Designing a helical minibinder for an ArsR-type domain

A cysteine, set among leucines and valines along a helix, marks this binding site, where a broad nonpolar surface is bordered by glutamates. The target is an HTH arsR-type domain-containing protein from Desulfosporosinus, possibly just one domain of it, and the binder is a 74-residue chain with three helices.

Target sequence: MKNRADFFKALSEETRLKMLEIIAEEELCNCQIMERLNISQSLVSHHIRTLKQAGIIDERRNGKWTYYTINIENTEAYLVSLCTKLVNKEDIKHIKKHDPYECEQLQQNQPIDPKHEF

Starting binder: MSEELKKLKKRFKEAKKKSSSPEKIALLILQIIPLILGERAVKGMSPEEREERIKFYRRLRRQFEKALEKIENQ

Here is the predicted structure of the unmutated complex.
Amino acid sequence: MKNRADFFKALSEETRLKMLEIIAEEELCNCQIMERLNISQSLVSHHIRTLKQAGIIDERRNGKWTYYTINIENTEAYLVSLCTKLVNKEDIKHIKKHDPYECEQLQQNQPIDPKHEF
Amino acid sequence: MSEELKKLKKRFKEAKKKSSSPEKIALLILQIIPLILGERAVKGMSPEEREERIKFYRRLRRQFEKALEKIENQ
């Protein structure tokens, strides 16, 4: 249950969703985010901090600049966990009898396969 | 931006403006995120893995929309 509320809270804001959209297209620094969204540095820093604390984005330093990108693995892990919880509700357990804890397509293929990038 | 993403974002904005329940807003967000991840999530994959990943994201979104429909039809 640990970061579900933080995950949703981080994503329940229109400007933060727009920020994720542009970061998904390319790695960006604060200045570029400020320019594209036309918002202040303090507001960018606030939104970035929120997304980082939720584990949705990562940072990388290059000289004096810090660049941001989406943490795809961590973000997907939250999506999978939430979908699995929905699938395991009693409403759908009779659809999948072999493994009641699996979403239809989220049922892994191998639980030990280290490449889980879909 | 895909047309599906545009429609979902509009639904999200309307739900926030109307002060919809947190659960309804969350289920909209859960459908938006896979679309934002999009091509970045399949980068470097073989054609077969890419197709499977795309199907996986589509089924994720369908499950979240199905849950949302249950809430809206109560």
């Amino acid at each position: 249950m640990k970061n579900r509320a933080d995950f949703f809270k981080a994503l329940s804001e229109e400007t933060r969703l727009k920020m994720l959209e542009i970061i998904a297209e390319e790695e960006l620094c604060n200045c570029q985010i400020m320019e594209r969204l036309n918002i202040s540095q303090s507001l960018v820093s606030h939104h970035i901090r929120t997304l980082k604390q939720a584990g949705i984005i990562d940072e990388r330093r290059n000289g004096k600049w810090t660049y941001y990108t989406i943490n795809i693995e961590n973000t997907e892990a939250y999506l999978v966990s939430l979908c699995t919880k929905l699938v395991n509700k009693e409403d759908i357990k009779h659809i999948k009898k072999h493994d009641p804890y699996e979403c239809e397509q989220l049922q892994q293929n191998q639980p030990i396969d280290p490449k889980h990038e879909f | 931006m895909s047309e599906e993403l545009k429609k979902l974002k509009k639904r999200f904005k309307e739900a926030k403006k109307k002060s919809s329940s947190p659960e309804k807003i969350a289920l909209l967000i859960l459908q938006i995120i896979p679309l934002i991840l999009g091509e970045r999530a399949v980068k470097g994959m073989s054609p077969e893995e890419r197709e499977e990943r795309i199907k996986f994201y589509r089924r994720l979104r369908r499950q979240f929309e199905k849950a949302l429909e249950k809430i809206e039809n109560q």

Every structure here, and every gain, loss or tie, is estimated by computation rather than measured. Each round makes one or more swaps in the binder and compares the variant with the parent sequence, the best design up to that point.

Round 1. What does F64Y, which adds a hydroxyl to a ring in the binder's third helix, do? Result: Predicted binding is about the same, so the parent sequence stands. Phe64 rests against the target's Leu82, Cys83 and Leu86. Tyrosine gives up Leu82 but hydrogen-bonds to the target backbone at Leu79 and Cys83, perhaps an even trade of nonpolar for polar contact.

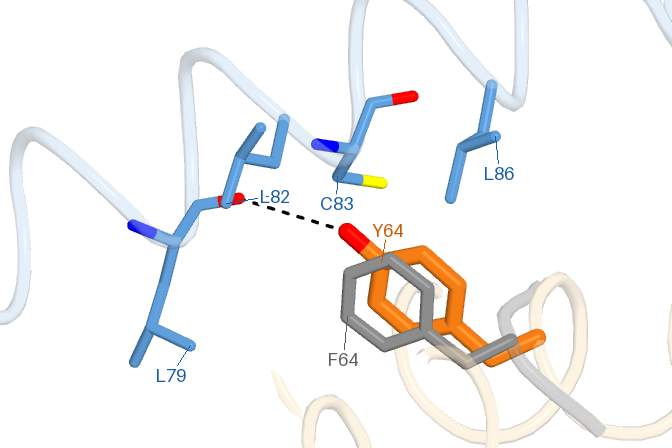
F64Y beside target Leu79, Leu82, Cys83 and Leu86, with the old side chain gray, the new one orange and target residues blue. The close-ups each come from a single predicted structure, whose polar contacts are dashed; the description keeps to bonds found in a majority of the models.

Round 2. How does the binder fare with I29W in its second helix and R53A in its third? Result: The predicted effect is strongly negative, and the pair is dropped. Ile29 lies against the target's Leu11 and Ser12, while Arg53 forms a salt bridge with its Glu76. The variant cannot be placed reliably; either crowding by tryptophan or loss of the bridge could be responsible.

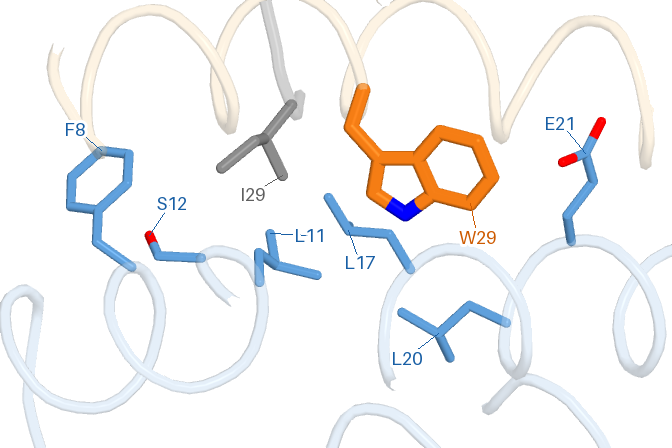
I29W near target Phe8, Leu11, Ser12 and Leu17.

Round 3. What follows from I33K in the second helix and M45E in a loop? Result: The variant is expected to be a much weaker binder and is discarded. Ile33 touches the target's Leu11 and Leu79, whereas lysine meets its Ile72 in a different binding arrangement. Position 45 makes no lasting contact either way, so a charge among leucines is the likelier cause.

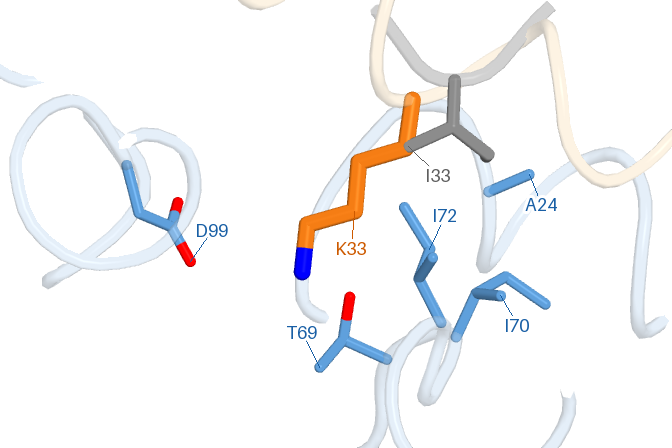
I33K near target Ala24, Ile70 and Ile72, with the old binder overlaid on the new pose.

Round 4. What about I33L alone? Result: This swap is predicted to improve binding and enters the parent sequence. Leucine keeps the target's Leu79 and exchanges its Leu11 for Phe7 and Thr75, while binder Gln63 gains target Val87. Leucine is as nonpolar as isoleucine but branches farther from the backbone, which may fit this hollow better and also suits a helix.

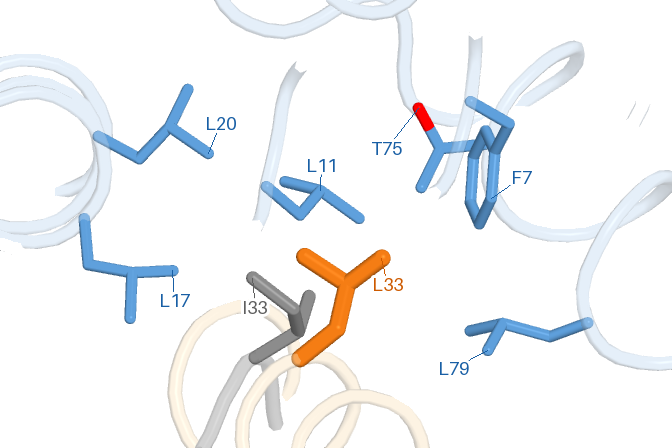
I33L among target Phe7, Leu11, Thr75 and Leu79.

Round 5. Does K66G, in the third helix, change anything? Result: The predicted effect is neutral, and Lys66 stays. Neither lysine nor glycine holds a contact with the target, so the interface apparently needs little from this side chain.

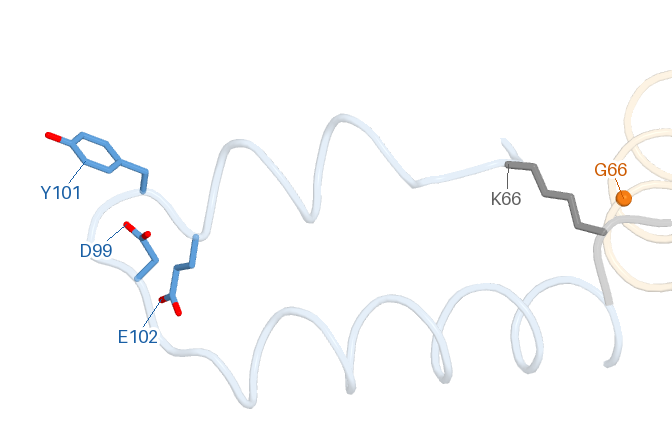
K66G near target Asp99, Tyr101 and Glu102.

Round 6. What happens with P34S in the second helix and Q63A in the third? Result: Binding is predicted to stay roughly level, and neither swap is kept. Serine only grazes the target's Leu79, which proline lies against; alanine retains its Val87 but loses Cys83 and Ile95. Binder Leu30 and Tyr57 now reach target Leu79, and Leu27 reaches target Leu86, possibly offsetting these and other losses.

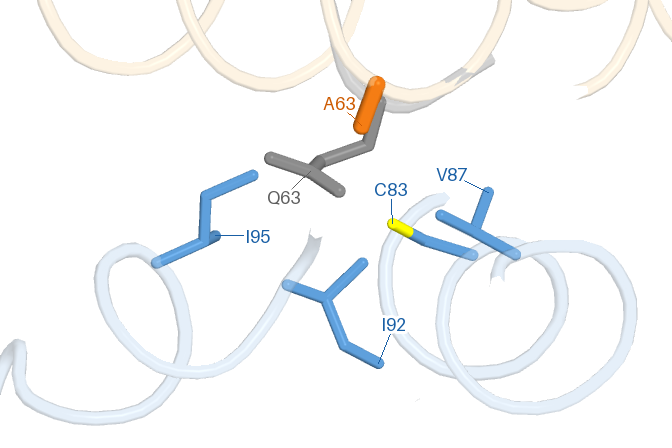
Q63A near target Cys83, Val87 and Ile95, with the old binder overlaid on the new pose.

Round 7. How does R62L, in the third helix, compare? Result: It is predicted to impair binding, so Arg62 remains. Neither residue engages the target consistently, and the contacts leave this loss unexplained.

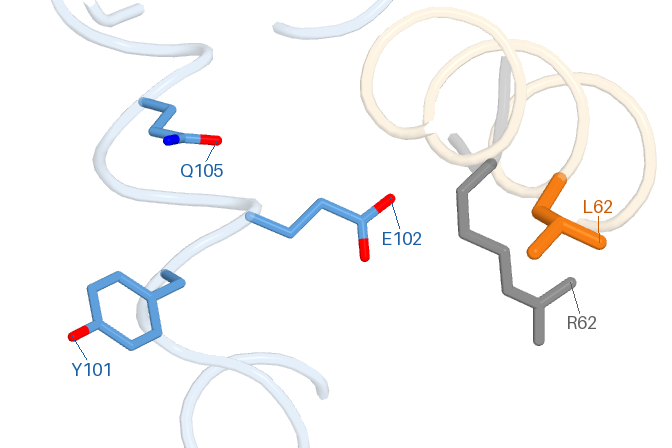
R62L near target Tyr101, Glu102 and Gln105.

Round 8. What comes of K13Q in the first helix together with Q63E? Result: A weaker binder is expected, and the pair is set aside. Gln13 keeps lysine's contact with the target's Glu14 and adds a hydrogen bond, but has no positive charge. Glu63 keeps the target's Cys83 and Val87 and loses Ile95. Both swaps make the binder more negative, which may be unwelcome at a site edged with acids.

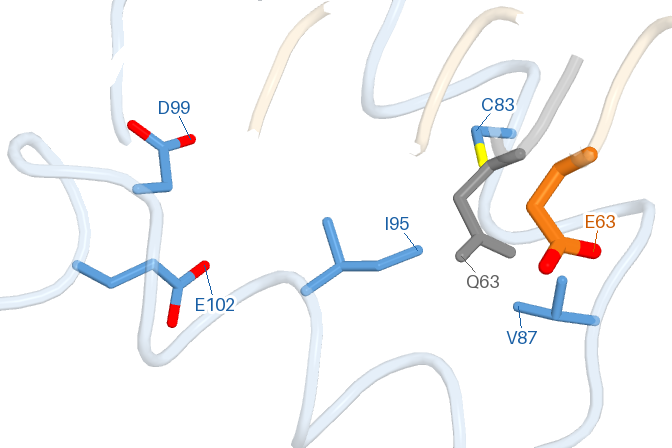
Q63E near target Cys83, Val87, Ile95, Asp99 and Glu102.

Round 9. What if L30K, in the second helix, is combined with Q63W? Result: The predicted effect is sharply negative, and the parent sequence stands. Leu30 normally covers the target's Phe8 and Leu82, and Gln63 its Cys83, Val87 and Ile95. No trustworthy arrangement emerges, so a buried charge at 30 and excess bulk at 63 both remain possible explanations.

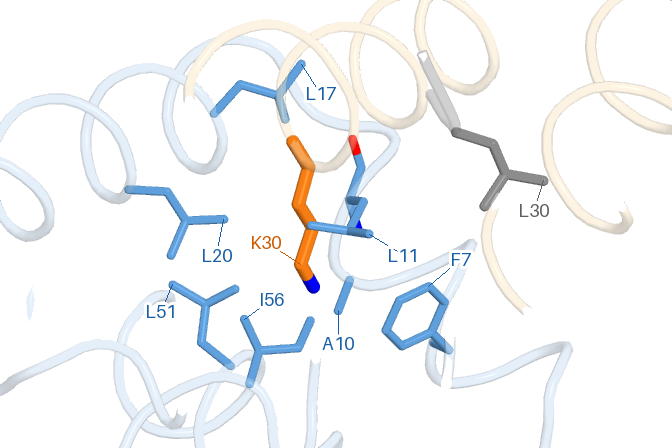
L30K overlaid on the earlier pose, near target Phe7, Leu11, Leu17 and Leu20.

Round 10. How do the neighboring swaps I29S and L30V fare? Result: Together they are predicted to impair binding greatly and are dropped. Ser29 keeps the target's Leu11 but loses Phe8 and Ser12, and Val30 keeps its Leu82 but also loses Phe8. The binder shifts, with Leu33 trading target Leu79 for Leu11. These shorter side chains probably leave the aromatic ring poorly covered.

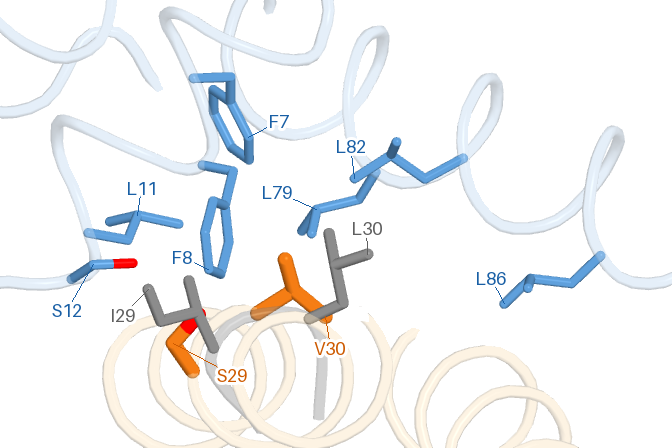
I29S and L30V near target Phe8, Leu11, Ser12 and Leu82.

Round 11. What does K16Q do in the first helix? Result: Little change in binding is predicted, and Lys16 stays. Glutamine makes the same hydrogen bond as lysine to the backbone of the target's Ser12, suggesting that a donor is enough here, charged or not.

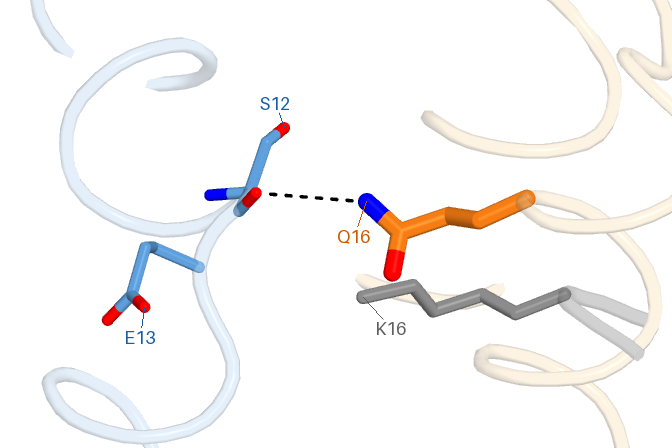
K16Q beside target Ser12 and Glu13.

Round 12. What is the effect of L37S, in the second helix, with K66L? Result: This variant is expected to be a far weaker binder and is discarded. Leu37 nestles against the target's Ile70 and Thr75; serine holds neither, and the binder moves, with Leu33 leaving target Phe7. Position 66 still makes no contact and tolerated glycine earlier, so the lost leucine is the likelier cause.

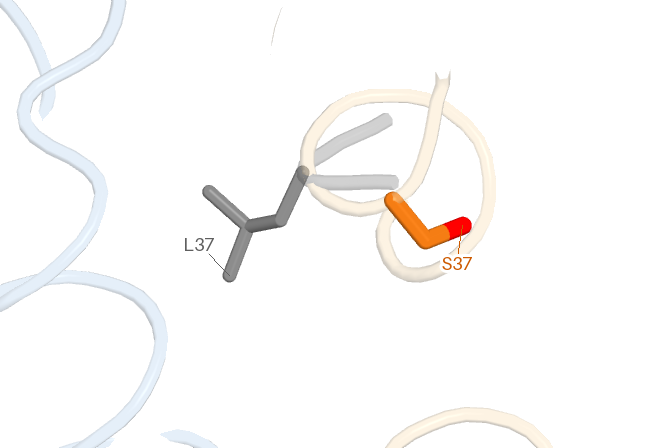
L37S with the old binder overlaid on the new pose and no target residue close enough to draw.

Round 13. How about K43N in the loop with L60F in the third helix? Result: The pair is predicted to impair binding severely and is not kept. In the parent sequence, Lys43 just brushes the target's Glu25 and Leu60 sits against its Cys83. The variant has no dependable placement. A rigid ring may fit poorly at 60, though the loop swap could contribute.

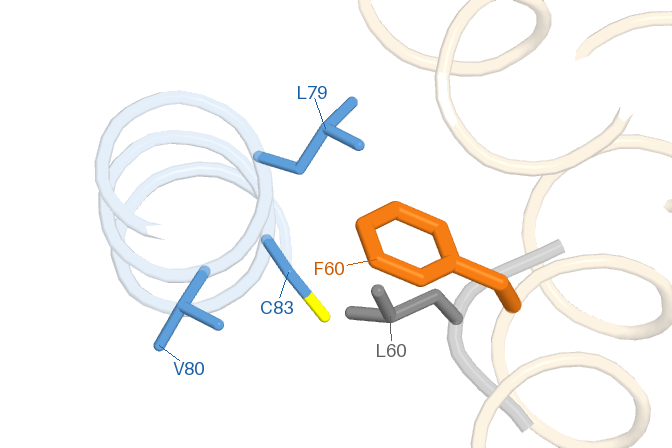
L60F overlaid on the earlier pose, near target Leu79, Val80 and Cys83.

Round 14. What do I25V and L33E, both in the second helix, bring? Result: A large negative effect is predicted, and both are dropped. Ile25 only skims the target's Ser12, whereas Leu33 sits among its Phe7, Thr75 and Leu79. The complex is too uncertain to read, but this outcome and round 3 together suggest that position 33 tolerates neither sign of charge.

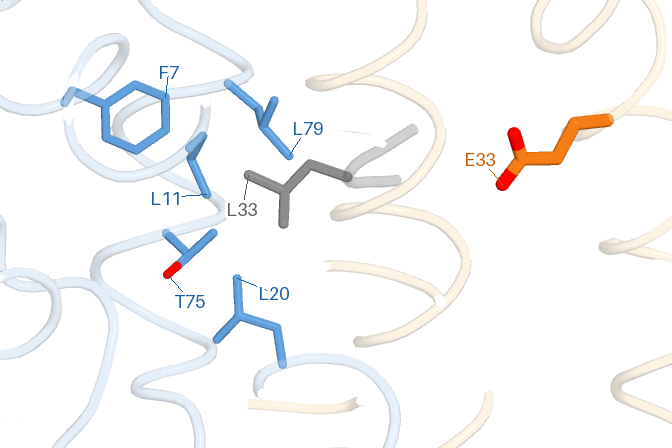
L33E overlaid on the earlier pose, among target Phe7, Leu11, Thr75 and Leu79.

Round 15. What follows from E39I in the second helix and K55R in the third? Result: The predicted effect is positive, and both join the parent sequence. Unlike glutamate, Ile39 settles against the target, at Ala24 and Glu25, while position 55 stays out of contact. The binder shifts, bringing Lys43 onto target Glu25 and moving Leu37 from target Ile70 to Glu76. Replacing an acid with a nonpolar group beside a target glutamate plausibly helps, although neither swap is tested alone.

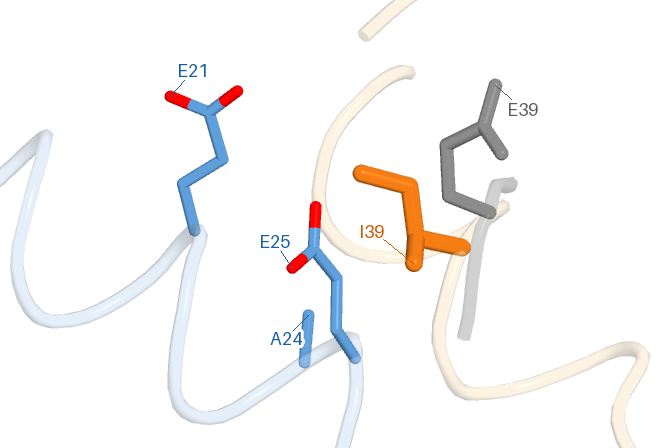
E39I near target Glu21, Ala24 and Glu25, with the old binder overlaid on the new pose.

Round 16. How does K13R fare with R40Q, in the second helix? Result: The variant is expected to be a stronger binder and becomes the parent sequence. Arg13 adds a salt bridge to lysine's contact with the target's Glu14. Gln40 preserves arginine's contacts with the target's Ala24 and Ile72 and its hydrogen bond to Thr69, and also touches Ile70 and bonds to its backbone. Binder Leu37 regains that isoleucine too. An amide suits the edge of a strand, but the gain could come from either swap.

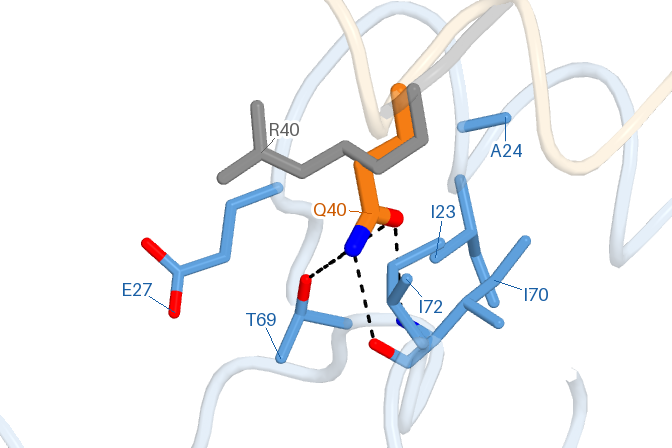
R40Q near target Ala24, Thr69, Ile70 and Ile72.

Round 17. What happens with I36N, in the second helix, and L60R? Result: Much weaker binding is predicted, so the parent sequence stands. Ile36 meets the target's Leu20, and Leu60 its Val80 and Cys83. The variant's position is unresolved, but both swaps put polar groups where the parent has nonpolar contacts, and either could be costly.

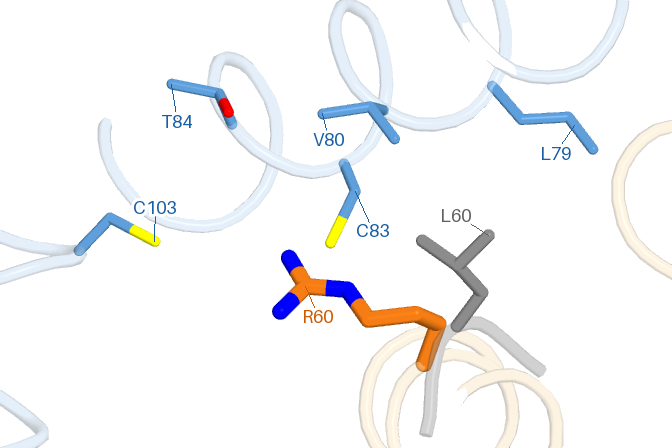
L60R overlaid on the earlier pose, near target Leu79, Val80 and Cys83.

Round 18. What do I29L and, in the third helix, A67I do together? Result: The predicted effect is negligible, and neither is adopted. Leu29 keeps the target's Leu11 and Ser12 and trades Phe8 for Leu17, while Ile67 touches its Leu86 just as alanine does. Binder Leu30 loses target Leu82, and Ile32 loses target Leu17. These nonpolar replacements seem to redistribute contact without net gain.

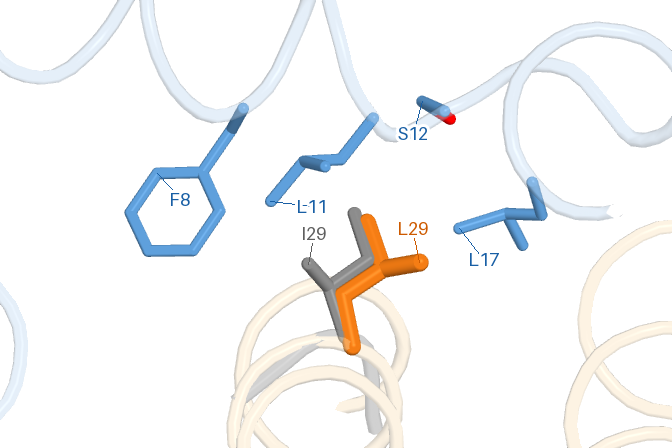
I29L among target Phe8, Leu11, Ser12 and Leu17.

The best design is the one from round 16, carrying K13R, I33L, E39I, R40Q and K55R. It is expected to be a much stronger binder than the starting design, and its interface is modelled with confidence.

Final binder: MSEELKKLKKRFREAKKKSSSPEKIALLILQILPLILGIQAVKGMSPEEREERIRFYRRLRRQFEKALEKIENQ

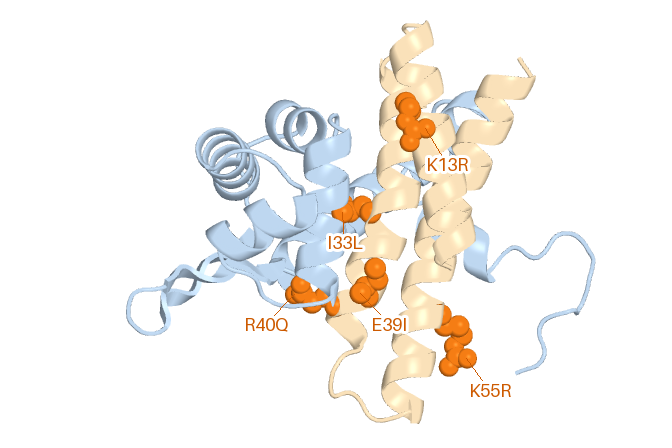
The final complex, with the target pale blue, the binder pale orange and side chains that differ from the start as orange spheres.

The predictions favor a core of medium-sized aliphatic side chains on the binder's second helix. Positions 29 and 30 cover the target's Phe8; position 33, best as leucine among the residues tried, meets its Phe7, Leu11, Thr75 and Leu79; and 36 and 37 reach its Leu20 and Ile70. On the third helix, leucine at 60 and phenylalanine or tyrosine at 64 cover the target's Cys83.

Around that core, the favored design has arginine at 13 for the target's Glu14, a hydrogen-bond donor at 16 for its Ser12 backbone, isoleucine at 39 against its Ala24 and Glu25, and glutamine at 40 along its strand at Thr69 and Ile70. Arg53 pairs with target Glu76, and Arg62 is preferred to leucine despite making no lasting contact.

The predictions argue against charged or small polar residues in the core, large rings at 29, 60 or 63, and extra negative charge near the target's glutamates. Those warnings come from paired swaps, so each is less certain for a single position than for the pattern as a whole.